# Side-chain requirements for a nanobody against a Marinobacterium HMA domain

A helix lying beside an exposed strand poses a mixed chemical problem: a binder must cover small nonpolar side chains, satisfy backbone hydrogen-bonding groups and accommodate the charges between them. The target here, an HMA domain-containing protein from Marinobacterium, presents such a site.

Target sequence, possibly one domain of the protein: MTHEYHFNLVGVSCGGCVKTIETRFAASGEVASAEFDLASKTVIVRTAASSEAIIDLIQDAGYNARLEE

Starting nanobody (VHH): EVQLVESGGGLVQPGGSLRLSCAASGRLPNEFLIGWYRQAPGKGRELVAGILVDSSSTGYADSVKGRFTISRDNAKNTLYLQMNSLRPEDTAVYYCAFSSDFWTDNSYRITFYWGQGTLVTVSS

Modelled complex:
Amino acid sequence: MTHEYHFNLVGVSCGGCVKTIETRFAASGEVASAEFDLASKTVIVRTAASSEAIIDLIQDAGYNARLEE
Amino acid sequence: EVQLVESGGGLVQPGGSLRLSCAASGRLPNEFLIGWYRQAPGKGRELVAGILVDSSSTGYADSVKGRFTISRDNAKNTLYLQMNSLRPEDTAVYYCAFSSDFWTDNSYRITFYWGQGTLVTVSS
């Protein structure tokens, strides 16, 4: 079952930050898609994994996230 | 839409070799990471080898370094995984994945495309 989570990001200010998170998402094999908005500092993630698992991936990349919903 | 078809899996003895292929039916705009993943029975999926397209850097899981080689033929739009010195613990379903990232208006989107998998069995 694929979930759609909306997260607020902390400490993300540039494309390089997004690329670091993308690499972690790609390595996990658990993310179907992600859409980052640098102006609002948010990401929409489609995944079968839990929101906590996605937060862990973002933290492993060096950033913080909070689930909006 | 891009479709990915893996081939080259099969049964092989320990110490043997296999070459996996992943044919892509179309070209993704702004390819980011293309790679091979595997999933052993009862385990999670793990990245085995990947190419970061922008920098052409390759990376490998520690468990396969020196034994596996990832390569890509851009003209044929095909990704390869050469697997040498195979071990029973390499037994898994192997998946290829292509990812694309790009800017749309005021957002940055990544999308992952997965193949259906090809089984590799390493046993005596």

Residues are numbered sequentially along each chain, without an antibody numbering scheme. All structures, and all gains, losses and neutral effects, are computational estimates rather than measurements.

In the starting model, the binder's CDR3 residues Y108, I110 and F112 form backbone hydrogen bonds with target strand residues F36, A34 and A32. CDR1 and the framework meet the helix, and salt bridges join binder D101 to target K19 and binder R109 to target E35. Each round mutates the template, the best design so far, and is judged against it.

## Round 1: N106G

N106G, in CDR3, is predicted to be advantageous and enters the template. The asparagine only grazes target D37 and L38, and glycine makes similarly faint contact with these and F36. The contacts do not explain the gain, although glycine may let the loop turn with less strain.

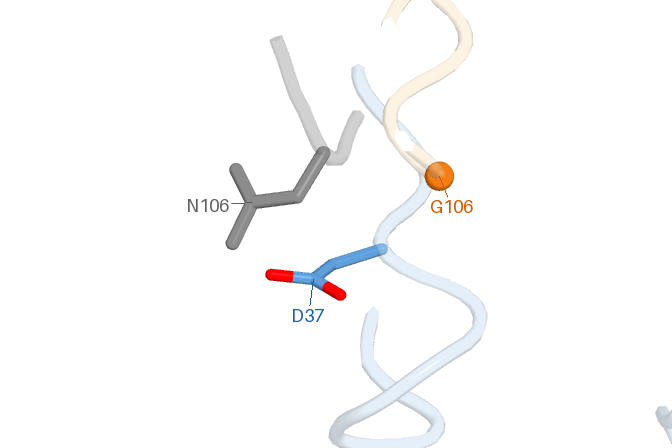
N106G near target D37, with the old side chain in gray, the new residue in orange and the target in blue. Here and below, any dashes link polar atoms that lie close in one sampled model; a bond that most other predictions lack is treated as absent in the text.

## Round 2: L33F

The CDR1 mutation L33F ranks better and is carried forward. Both leucine and phenylalanine rest against A26 on the target helix. Alanine projects only a methyl group, so a broader nonpolar side chain plausibly covers this patch more fully.

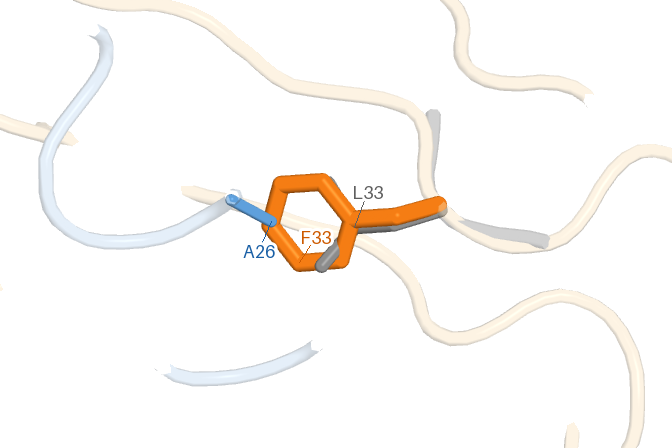
L33F beside target A26.

## Round 3: S99A

S99A, in CDR3, ranks worse and is discarded. Neither residue maintains contact with the target, so the interface offers no direct explanation. The serine hydroxyl may help support the binder's own loop.

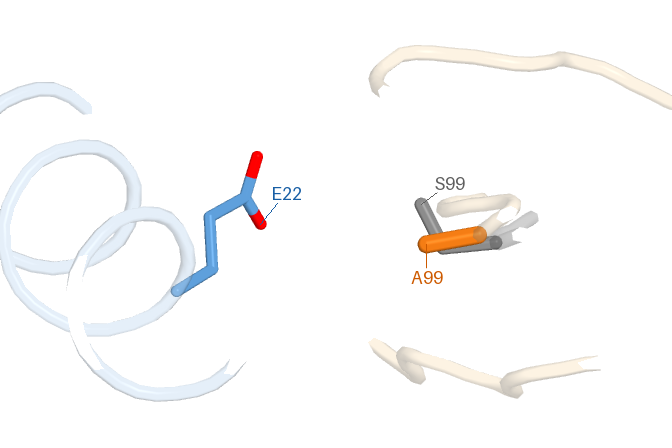
S99A with target E22.

## Round 4: F112A

Shortening a CDR3 side chain with F112A is predicted to be severely damaging, and F112 stays. In the template it lies against target A26 and V31 and forms a backbone hydrogen bond with A32. The variant cannot be placed reliably on the target. Since alanine could make the same backbone bond, the ring probably helps hold this segment in position.

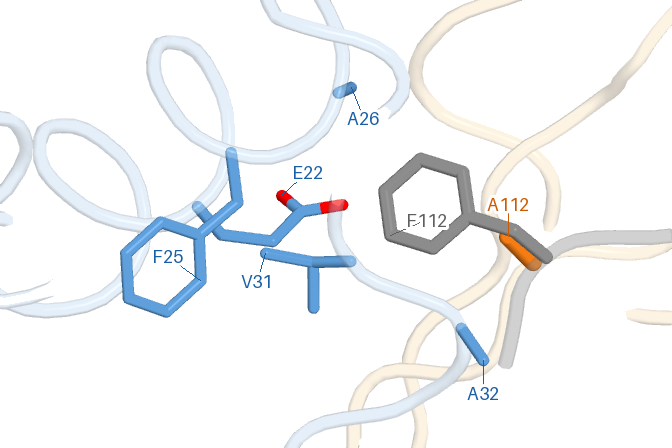
F112A among target E22, F25, A26, V31 and A32.

## Round 5: F33K

With F33K in CDR1, the design ranks far worse and is dropped. Phenylalanine covers target A26, whereas the lysine variant has no dependable binding geometry. A flexible, charged side chain is likely a poor partner for a methyl group, which cannot compensate it for lost hydration.

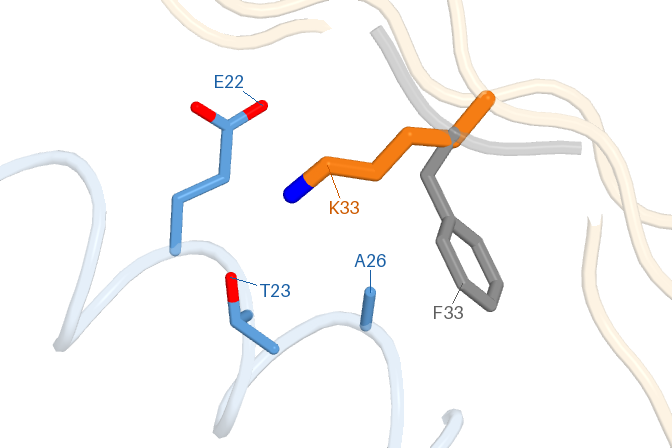
F33K laid onto the earlier design's pose, with target E22, T23 and A26.

## Round 6: S99T

S99T ranks far worse, so CDR3 keeps its serine. Threonine, like serine, has no persistent target contact, leaving the loss unexplained by the interface. Taken with S99A, this suggests a tight site within the binder that benefits from a hydroxyl but has no room for an added methyl branch.

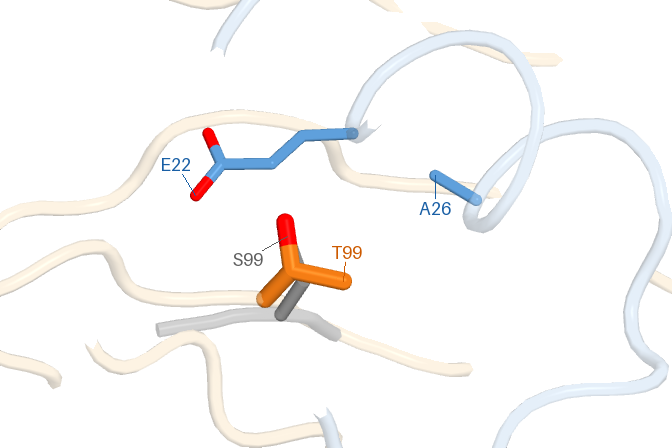
S99T with target E22 and A26.

## Round 7: F33H

F33H, in CDR1, is predicted to be strongly damaging and is not kept. Histidine still meets target A26, as phenylalanine does, so a ring in contact is not sufficient. The preference for phenylalanine over leucine, and the large losses with histidine and lysine, point to a need for nonpolar bulk.

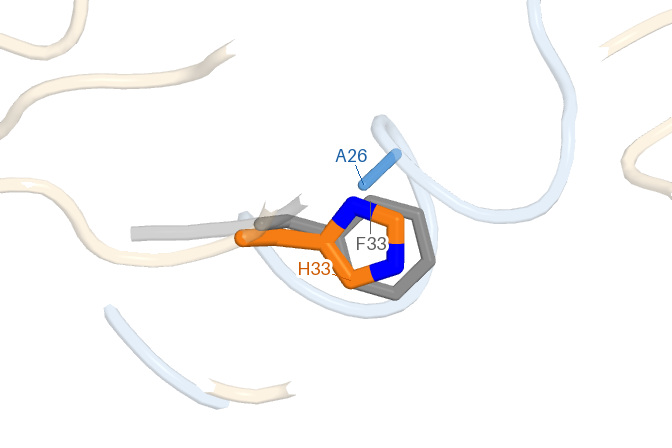
F33H beside target A26.

## Round 8: L52I

The CDR2 mutation L52I is predicted to be tolerated, ranking about the same, and the template is unchanged. Neither isomer engages the target consistently, which fits the indifference to where the side chain branches.

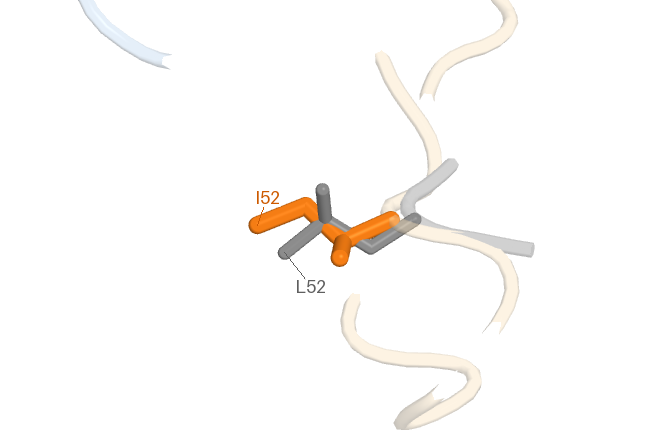
L52I, with no target residue close enough to be drawn.

## Round 9: S107D

Adding a charge to CDR3 through S107D makes the design rank far worse, and serine is retained. Its hydrogen bond to target E35 gives way to a carboxylate close to both E35 and D37. Repulsion from this acidic stretch of strand is the likely cause.

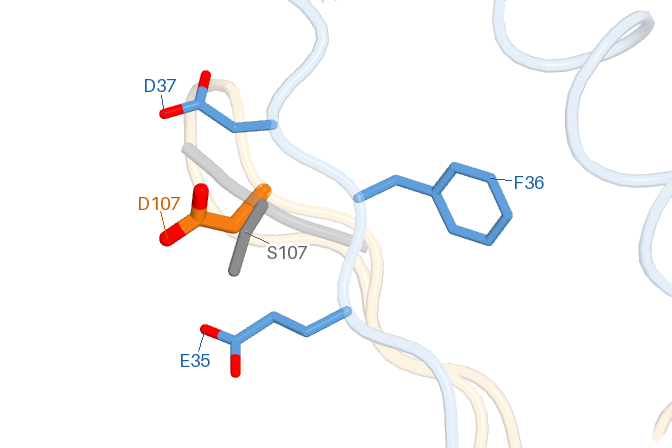
S107D with target E35, F36 and D37.

## Round 10: I110L

I110L, in CDR3, is predicted to be highly advantageous and joins N106G/L33F in the template. Isoleucine lies against target E22 and A34. Leucine keeps the E22 contact and the backbone hydrogen bond to A34, but no longer nestles against that alanine. Elsewhere, binder S107 loses its hydrogen bond to target E35, and binder F112 loses contact with target V31.

These losses do not account for a large gain. One possibility is that moving the branch away from the backbone lets the side chain fit more comfortably between helix and strand.

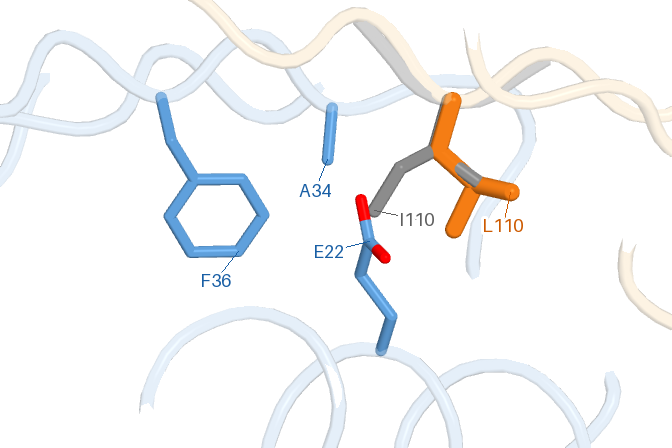
I110L with target E22, A34 and F36.

## Round 11: D101S

D101S, also in CDR3, ranks worse and is set aside. Aspartate forms a salt bridge with target K19 while sitting near the like charge of E22. Serine replaces both interactions with a hydrogen bond to E22. Binder S107 also regains its bond to target E35, and binder L110 reaches target F25. The salt bridge appears to be worth more than these gains and the relief of repulsion.

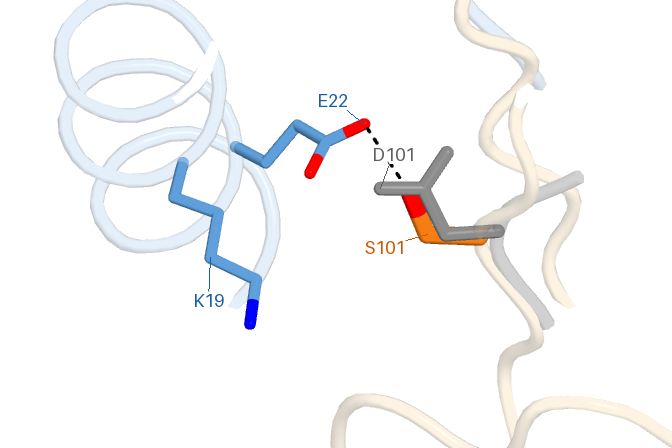
D101S with target K19 and E22.

## Round 12: R109W

The CDR3 mutation R109W is predicted to be damaging, so arginine remains. Tryptophan lies against target E35 but cannot reproduce arginine's salt bridge to it. New contacts link binder D101 to target E22 and binder L110 to target F25, while binder S107 loses a hydrogen bond to the target's F36 backbone. The glutamate seems better served by an opposite charge than by an aromatic surface.

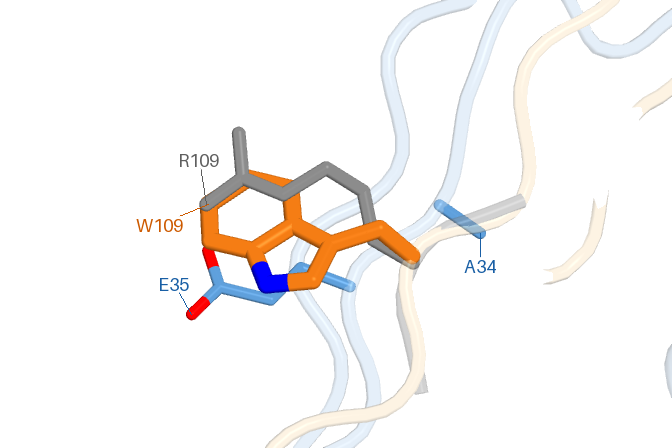
R109W with target A34 and E35.

## Round 13: L52I

On the template that now carries L110, L52I again ranks about the same and is not adopted. Both CDR2 side chains just brush target T23, consistent with a peripheral position where this small change of shape matters little.

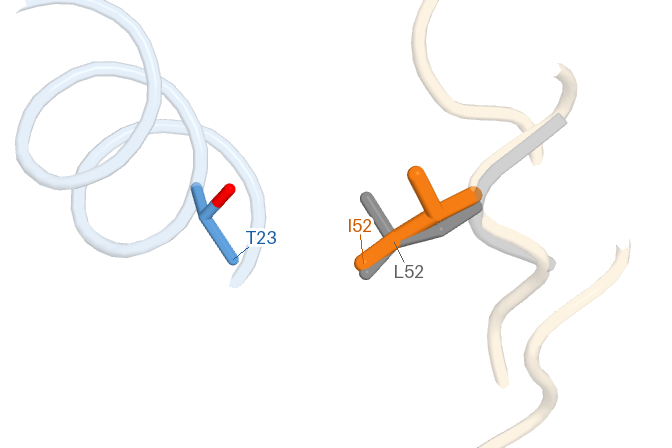
L52I near target T23.

## Round 14: F112E

F112E is predicted to be severely damaging, and CDR3 keeps F112. The phenylalanine covers target A26 and pairs through its backbone with A32, whereas the glutamate variant yields no trustworthy complex. As with alanine, losing the large nonpolar ring is a likely cause, and a charge beside target A26 may add to the cost.

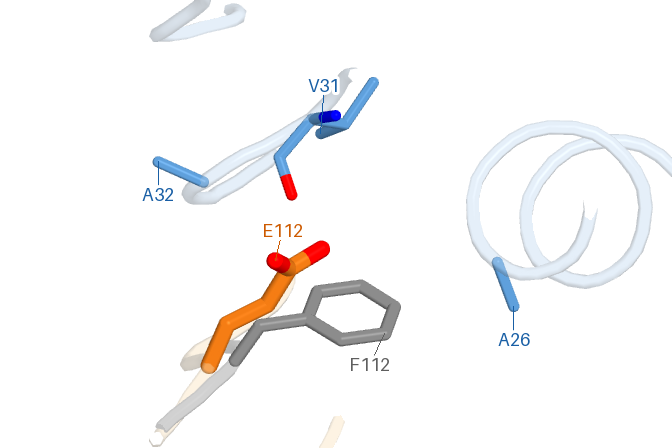
F112E laid onto the earlier design's pose, with target A26, V31 and A32.

## Round 15: F32S

In CDR1, F32S ranks far worse and is rejected. Phenylalanine lies across E22 and T23 of the target helix, while serine offers only a hydrogen bond to E22. CDR3 contacts also shift: binder Y108 leaves target G15 and L38 and hydrogen-bonds to E22, as binder W103 meets G15. The new polar bonds apparently cannot replace the lost coverage.

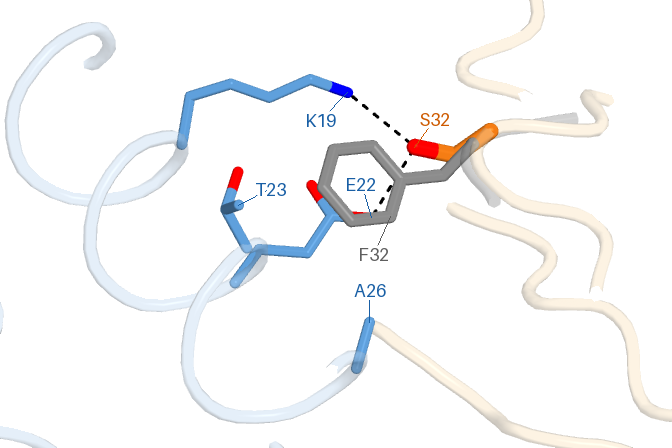
F32S with target K19, E22, T23 and A26.

## Round 16: F32R

F32R is predicted to be strongly damaging and leaves the template unchanged. Arginine trades the ring's contacts with target E22 and T23 for a salt bridge to E22. Binder Y108 again gains a hydrogen bond to target E22 and loses G15 and L38. Even a complementary charge seems a poor substitute for a flat surface against this part of the helix.

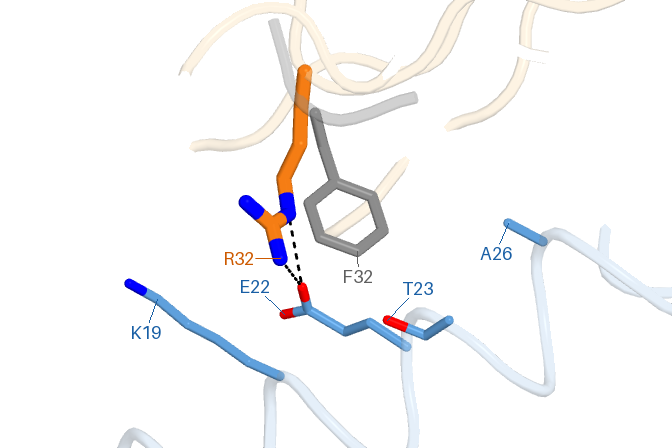
F32R with target K19, E22, T23 and A26.

## Round 17: F32L

The F32L variant ranks far worse, and F32 is retained. Where phenylalanine sits on target E22 and T23, leucine gives no reliable arrangement from which to read contacts. With small polar, charged and aliphatic replacements all disfavored, the position probably depends on the size and flatness of the ring.

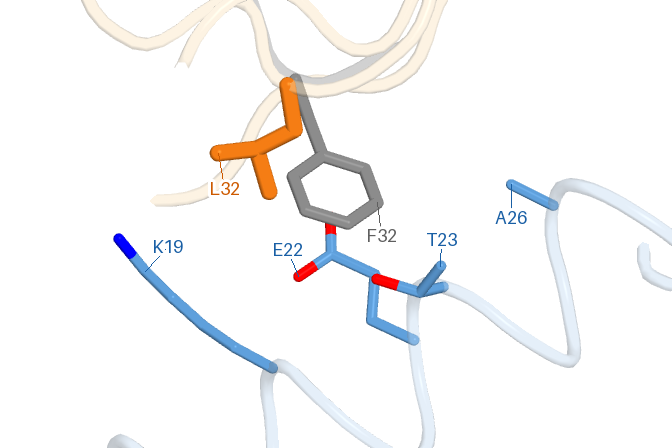
F32L with target K19, E22, T23 and A26.

## The combined design: L33F/N106G/I110L

The best design overall carries L33F/N106G/I110L. It ranks far better than the start, and its interface is predicted with confidence.

Final sequence: EVQLVESGGGLVQPGGSLRLSCAASGRLPNEFFIGWYRQAPGKGRELVAGILVDSSSTGYADSVKGRFTISRDNAKNTLYLQMNSLRPEDTAVYYCAFSSDFWTDGSYRLTFYWGQGTLVTVSS

In this model, binder G106 forms a backbone hydrogen bond with target L38, extending the pairing along the strand. Binder Y108 lies against target G15, V18, F36 and L38.

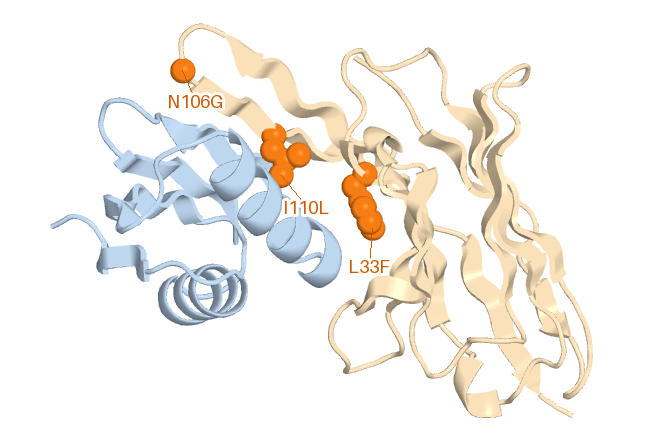
The final complex, with the target in pale blue, the binder in pale orange and the side chains that differ from the start as orange spheres.

## What this target wants from a binder

The predictions favor a CDR3 that pairs with the target backbone through binder positions 106, 108, 110 and 112, combined with nonpolar coverage of the helix. Phenylalanine is the preferred residue among those tried at binder position 32, over target E22 and T23, and at 33 and 112, around target A26. Leucine is strongly favored over isoleucine at 110, and glycine ranks above asparagine at 106. Binder Y108 and framework residues Y37, L47 and W114 also contact the target, but their alternatives are untested.

Around this core, the predictions favor binder D101 opposite target K19, binder R109 opposite target E35, and a neutral serine at 107. Binder S99 is best retained despite its lack of stable target contact, while position 52 accepts leucine or isoleucine. The changes to avoid are shrinking the interface phenylalanines or making them polar or charged, removing either salt bridge, and placing a carboxylate beside target E35 and D37.